# Fitting a minibinder to a GntR-type helix-turn-helix domain

How does a small helical protein grip a surface where charged and nonpolar groups sit side by side? This site on the target, an HTH gntR-type domain-containing protein, mixes lysines and arginines with proline, tryptophan and isoleucine. A binder must cover the nonpolar patches while compensating polar groups for the water they lose.

All structures and outcomes here are computed predictions, not experimental measurements.

Target: MVIEFDPTQPKWTQIADDLRAKIASGEYPPRTLISEVQLERDYGVARITVRKATAALREEGLITTTPGMGSFVAG

Starting binder, 87 residues: SREREELEKLFRDPKFLRAFAESMAEALRKYGEKADRKPIYEEVVIRVEKKAGLSDVMTERVADFLDENGKVFWPVFLNFAKELLNQ

Predicted complex (target, then binder):
């Protein structure tokens, strides 16, 4: 588990914030693969929780999804 | 704990139980009755969140419960869904 969750808030928002920070810092550079399976393992959460976080990032344009290829950091 | 008490209260709510059973039946129709348990539960969580109007926090708790305990409860939940389908 890569972050300590605040139990008073949804986990998906906290995961989205952490991913935004990693993208902004360059820890996840453009074209980095964003794997739902790996995120489940990293954050210790269910698939729906990961999917809500990545959906938010996709809506913001921070990641893109290529069907059949996966999701990648934009740029 | 409060989280456990809130989850237990939810699973005693007839409205939630019906939404859960309907969600289970719908997932089984989509993937087939012989489908793996994990994809079925993932579909159930999506459907029940909408049907029961769950908050994000409560949806996460239901999902976590199924991940942790769903193997044990699978036969019970499967039977419950089949009974609803036979109405």
């Amino acid at each position: 588990m890569v972050i300590e969750f605040d139990p008073t808030q949804p986990k998906w928002t906290q995961i989205a914030d952490d991913l935004r920070a990693k993208i902004a810092s360059g820890e996840y550079p453009p074209r980095t693969l964003i794997s739902e399976v790996q995120l489940e393992r990293d954050y210790g959460v269910a698939r729906i929780t990961v999917r809500k976080a990545t959906a938010a990032l996709r809506e913001e344009g921070l990641i893109t999804t290529t069907p059949g290829m996966g999701s990648f950091v934009a740029g | 704990s409060r989280e456990r008490e809130e989850l237990e209260k939810l699973f005693r709510d007839p409205k939630f139980l019906r939404a859960f059973a309907e969600s289970m039946a719908e997932a089984l129709r989509k993937y087939g009755e012989k489908a793996d348990r994990k994809p079925i539960y993932e579909e159930v969580v999506i459907r029940v969140e909408k049907k029961a109007g769950l908050s994000d926090v409560m949806t996460e708790r239901v999902a976590d419960f199924l991940d942790e305990n769903g193997k044990v409860f699978w036969p019970v939940f499967l039977n419950f869904a089949k009974e609803l389908l036979n109405q």

## 1. Glu60→Phe and Ala63→Leu

In binder helix 4, Glu60 rests against target Pro10 and Lys11 and hydrogen-bonds to the backbone of Lys11 and Trp12. Ala63 grazes target Ala46 and Ile48. Where does this mutant stand against the start?

Prediction: Far behind.

No reliable binding pose emerges. Phenylalanine cannot make glutamate's hydrogen bonds, though the larger leucine may share the blame.

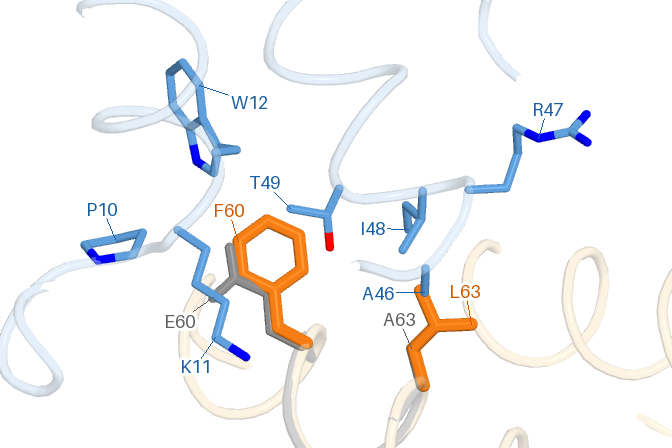
Glu60→Phe and Ala63→Leu overlaid on the earlier pose near target Lys11, Trp12 and Ile48, with old side chains gray, new ones orange and target residues blue. Dashes in these pictures mark polar contacts in a single prediction; the text follows the consensus of the predictions, so the two can differ.

## 2. Glu60→Asp

Aspartate keeps the carboxylate that meets the target backbone, on a chain one carbon shorter. Does that weaken the interaction?

Prediction: Yes, modelled binding weakens greatly.

The binder has no dependable placement. Charge alone seems insufficient; the carboxylate probably needs glutamate's reach.

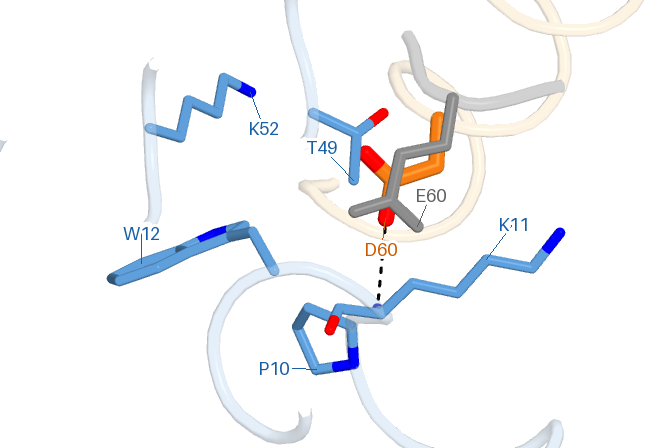
Glu60→Asp with target Pro10, Lys11 and Trp12.

## 3. Val57→Ile, Glu60→Asp and Pro75→Lys

The same shortening joins helix 4 mutations at Val57, which touches target Pro10, and Pro75, which has no lasting target contact. Is this mutant worse than the start?

Prediction: Yes, worse.

Its pose is uncertain. Asp60 is the natural suspect, having done harm alone.

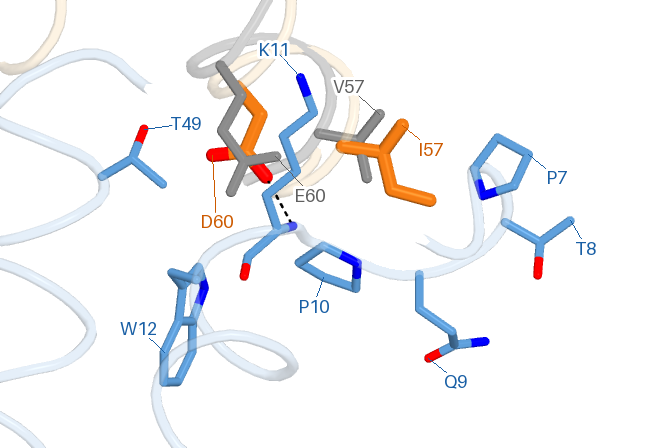
Glu60→Asp and Val57→Ile beside target Pro7 through Trp12.

## 4. Pro39→Glu, Val57→Ile and Glu60→Asp

The mutations facing target Pro10 recur, now with one at Pro39, off the interface in binder helix 3. Briefly, what happens to binding?

Prediction: Computed binding is severely impaired.

Again no clear pose forms, and the accompanying mutations appear unable to rescue Asp60. The start remains the best design so far.

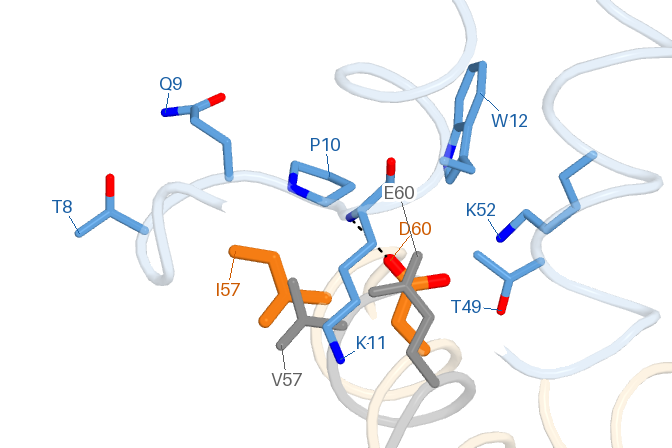
Glu60→Asp and Val57→Ile near target Gln9, Pro10, Lys11 and Trp12.

## 5. Ile46→Glu

Ile46, in binder helix 3, only brushes target Ile48. Where does a charged replacement leave the design?

Prediction: Far ahead of the start.

Glu46 forms a salt bridge with target Arg51, and binder Lys38 gains one with target Glu40. Trading an underused nonpolar group for a complementary charge likely explains the gain. This mutation is carried forward.

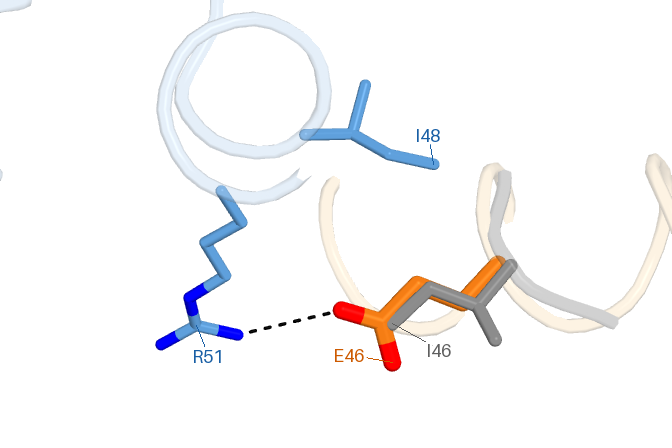
Ile46→Glu with target Ile48 and Arg51.

## 6. Arg12→Lys and Leu66→Phe

Neither binder Arg12, in helix 1, nor Leu66, in helix 4, steadily touches the target. Do these mutations weaken the interaction?

Prediction: No, modelled binding is essentially unaffected.

The replacements preserve charge and nonpolar character, respectively, and also stay off the interface, which may explain the indifference. Neither is kept.

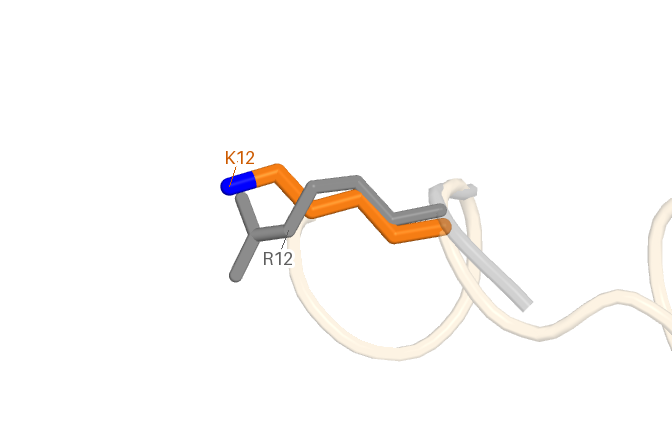
Arg12→Lys, with no target residue near enough to draw.

## 7. Val57→Ile and Asp67→Asn

In binder helix 4, Val57 leans on target Pro10, while Asp67 skims target Ala46. Is this mutant worse than the best design so far?

Prediction: No, it is better.

Ile57 reaches target Gln9 as well as Pro10, and Asn67 still only skims Ala46. Broader packing is a plausible cause, but the removed charge could also matter. Both mutations are kept.

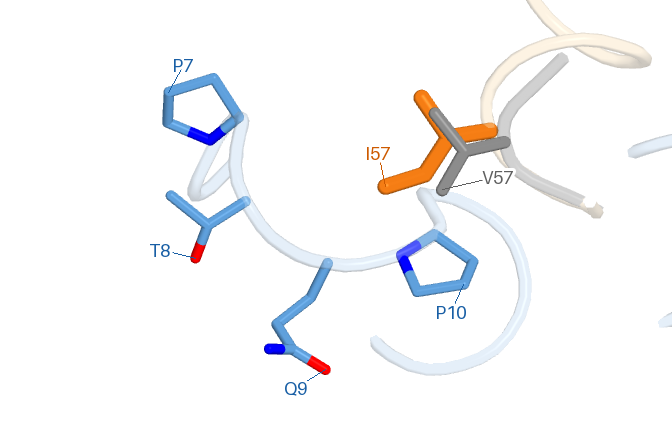
Val57→Ile beside target Pro7, Thr8, Gln9 and Pro10.

## 8. Trp74→Met

Trp74, in binder helix 4, makes no sustained target contact. In short, what does methionine do to binding?

Prediction: It is expected to impair it.

Met74 makes no sustained contact either, so the interface offers no explanation. Perhaps the large ring supports the binder's own fold. Trp74 stays.

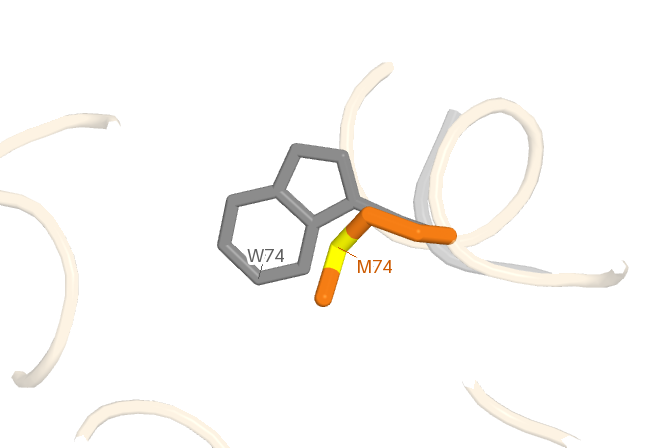
Trp74→Met, with no target residue in drawing range.

## 9. Arg12→Ser

Binder Arg12, still without a target partner, now loses both length and charge. Where does this mutant stand against the best design so far?

Prediction: About level.

Ser12 finds no partner either. As with lysine, the result suggests a tolerant position. Arginine is retained.

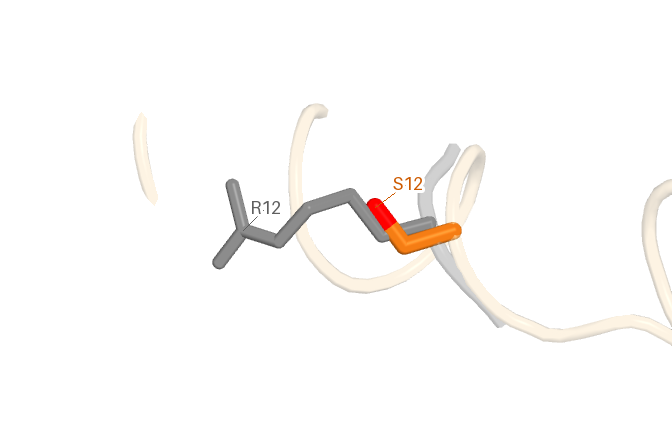
Arg12→Ser, with no target residue close enough to show.

## 10. Ile57→Gly

Binder Ile57 lies against Gln9 and Pro10 in a target loop. Does removing its side chain weaken the interaction?

Prediction: Yes, computed binding falls sharply.

Gly57 loses hold of the loop. Valine and isoleucine both offer nonpolar surface to the proline ring; glycine offers almost none and may also loosen the helix. Ile57 stays.

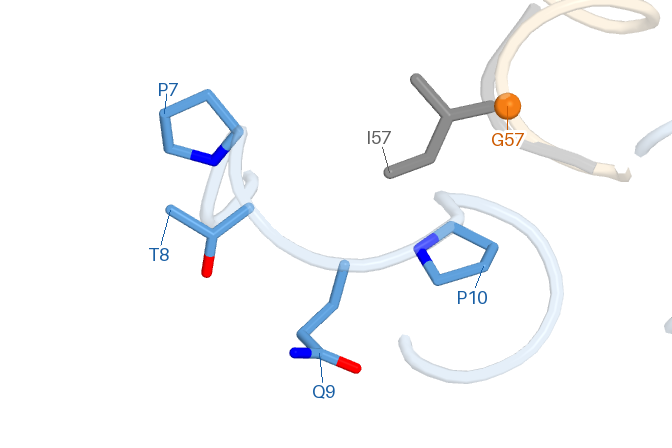
Ile57→Gly beside target Pro7 through Pro10.

## 11. Glu60→His and Asp64→Trp

Binder Glu60 now touches target Thr49 alongside its original partners, and Asp64, a helical turn away, forms a salt bridge with target Lys11. Is a mutant with rings at both positions worse?

Prediction: Yes, far worse.

No trustworthy pose remains to inspect. Losing both carboxylates near Lys11 is probably costly, as the added bulk may be. Neither mutation is kept.

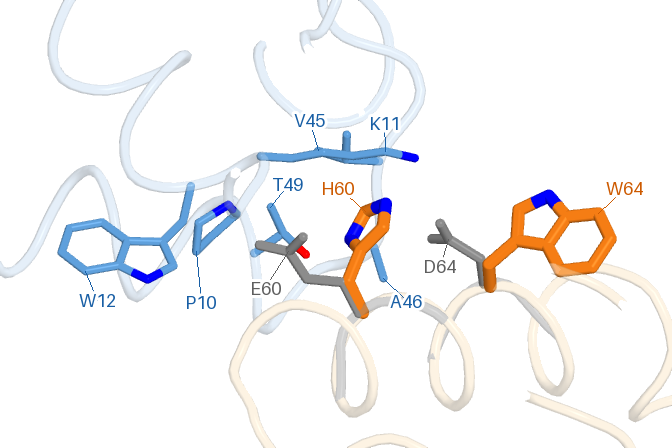
Glu60→His and Asp64→Trp overlaid on the earlier pose near target Lys11, Trp12 and Thr49.

## 12. Ala21→Gly, Arg61→Tyr and Phe80→Leu

Ala21 sits in binder helix 2, Arg61 and Phe80 in helix 4, all without persistent target contacts. Briefly, the effect on binding?

Prediction: Modelled binding improves.

The new residues also lack such contacts, leaving the gain unexplained, and no single mutation can take the credit. All three are carried forward.

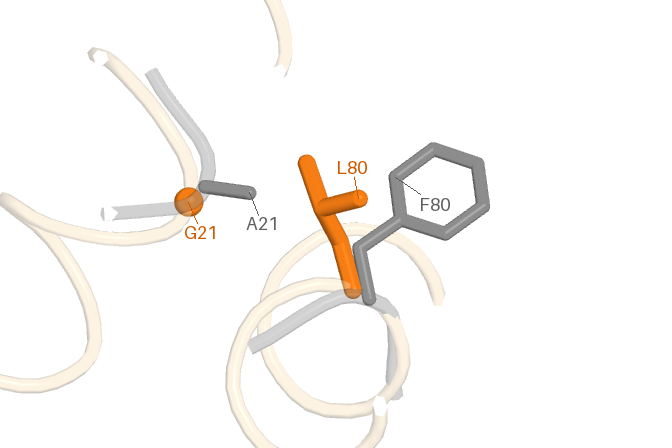
Ala21→Gly and Phe80→Leu, with no target residue near enough to draw.

## 13. Met24→Gln, Pro39→Lys and Glu42→Asn

Binder Met24, in helix 2, and Pro39 lie off the interface. Glu42, in helix 3, rests on target Arg47 but near the like charge of target Glu40. How does this mutant compare with the best design so far?

Prediction: It falls far behind.

Asn42 keeps the Arg47 contact, sheds the repulsion and hydrogen-bonds to the backbone of target Ile48, while Gln24 and Lys39 remain unengaged. These contacts do not explain the loss; polar Gln24 might disturb the binder's fold. The mutant is dropped.

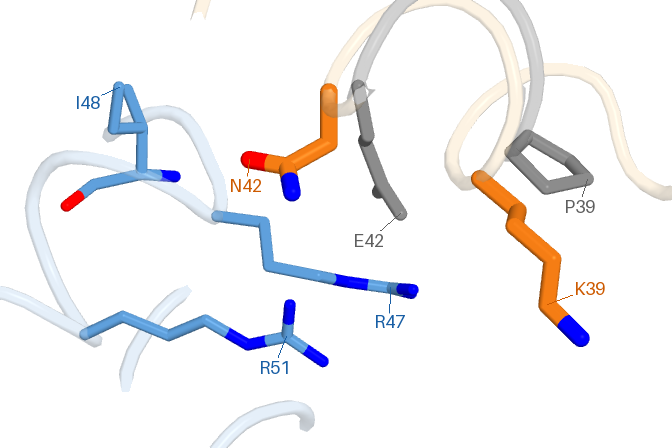
Glu42→Asn and Pro39→Lys with target Arg47, Ile48 and Arg51.

## 14. Glu60→Asp and Phe77→Tyr

Binder Glu60 bonds to the backbone of target Lys11 and Trp12, whereas Phe77, further along helix 4, has no regular target partner. Does this pair weaken the interaction?

Prediction: Yes, a large loss is expected.

Asp60 still touches and bonds to Lys11 but loses target Trp12, Pro10 and Thr49. Tyr77 stays unengaged. A new salt bridge between binder Glu46 and target Arg47 apparently cannot compensate, and neither mutation is kept.

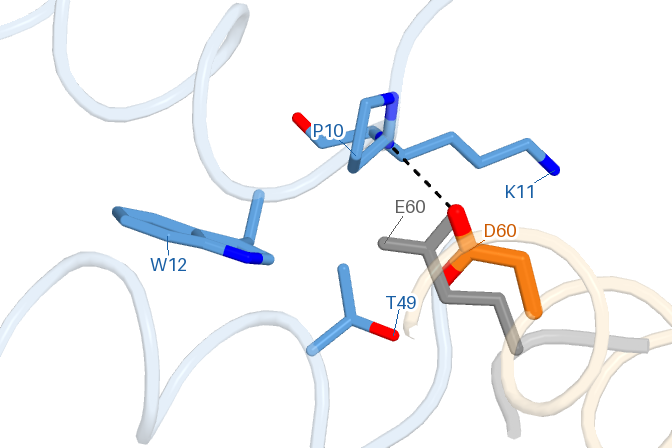
Glu60→Asp with target Pro10, Lys11, Trp12 and Thr49.

## 15. Glu60→Asp

Now only the backbone-binding Glu60 changes, with binder Phe77 left in place. Is this mutant worse than the best design so far?

Prediction: Yes, much worse.

Asp60 again holds only target Lys11. Shortening is therefore enough for a large loss without Tyr77, probably because aspartate cannot span both backbone sites. Glu60 stays.

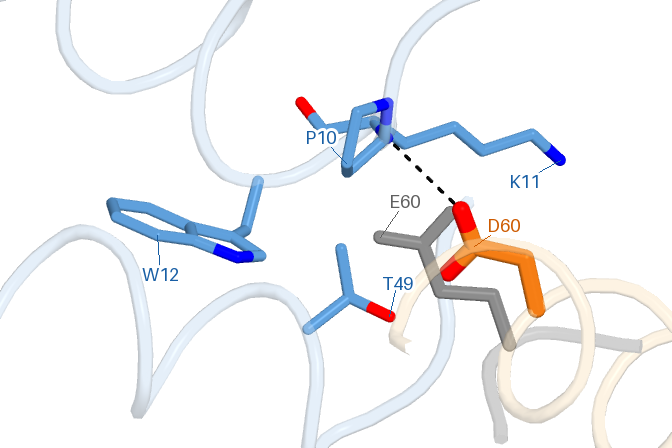
Glu60→Asp beside target Pro10, Lys11, Trp12 and Thr49.

## 16. Gly53→Lys

Gly53 lies in the loop between binder helices 3 and 4, without a stable target contact. In brief, what does lysine do to binding?

Prediction: It badly impairs computed binding.

The pose is too uncertain for contacts to explain this. The turn may need backbone angles that favor glycine, or the basic site may repel lysine. Gly53 stays.

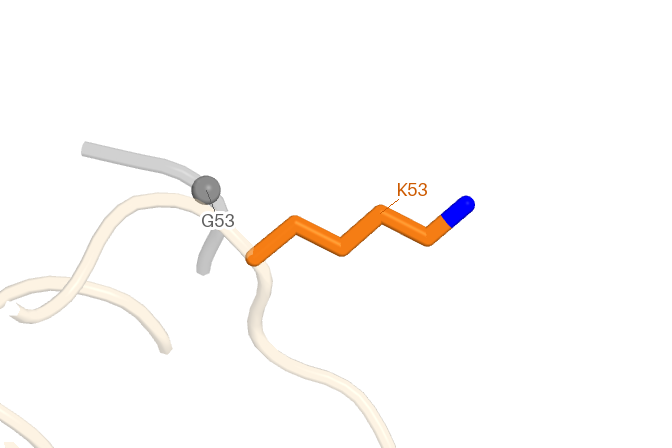
Gly53→Lys overlaid on the earlier pose, with no target residue in drawing range.

## 17. Trp74→Met

Binder Trp74, still off the interface, is replaced in a design now carrying Gly21, Tyr61 and Leu80. Where does this mutant stand?

Prediction: Far behind the best design so far.

Met74 has no lasting target contact, yet binder Glu46 loses its salt bridge to target Arg51. This suggests that tryptophan helps position the binding helices. The mutation is discarded.

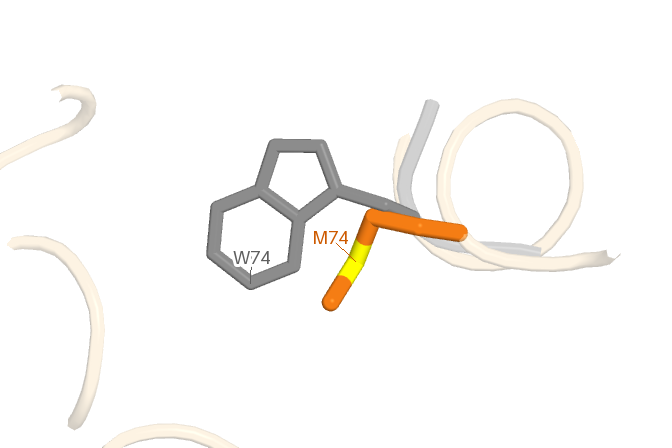
Trp74→Met, with no target residue close enough to show.

## What this target wants

The best design overall is mutant 12, predicted to bind far better than the start, in a confidently modelled complex. It carries Ala21→Gly, Ile46→Glu, Val57→Ile, Arg61→Tyr, Asp67→Asn and Phe80→Leu.

Final binder: SREREELEKLFRDPKFLRAFGESMAEALRKYGEKADRKPIYEEVVERVEKKAGLSDIMTEYVADFLNENGKVFWPVFLNLAKELLNQ

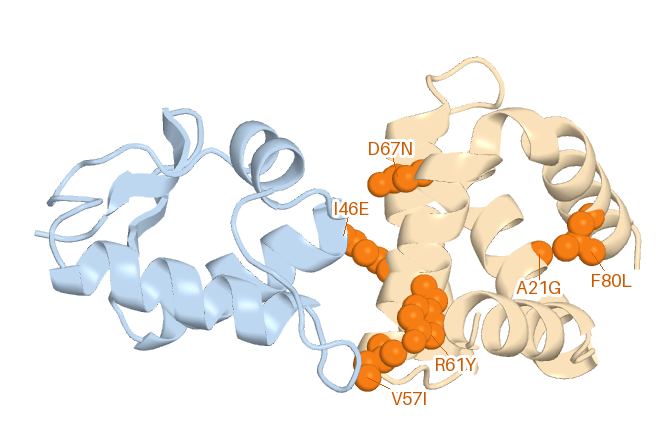
The final complex, target pale blue and binder pale orange, with side chains that differ from the start as orange spheres.

The predictions most consistently favor glutamate at binder position 60, long enough to meet the backbone of target Lys11 and Trp12 where a helix begins. They also favor acids facing the target's basic residues: binder Glu46 with Arg51, Glu49 and Asp56 with Lys52, and Asp64 with Lys11. Of these salt bridges, only that of Glu46 is probed by a single mutation. Binder Lys38 reverses the pattern, pairing with target Glu40, while Asp56 also hydrogen-bonds to target Trp12.

For packing, the predictions favor a branched nonpolar residue at binder position 57, against target Pro10. Binder Val45 and Thr59 cover target Ile48, and binder Glu42 rests on target Arg47.

They argue against shortening Glu60, stripping position 57 to glycine, and introducing Gly53→Lys or Trp74→Met. Binder position 12 tolerates the changes tried, but lying outside the interface does not by itself make a residue safe to replace.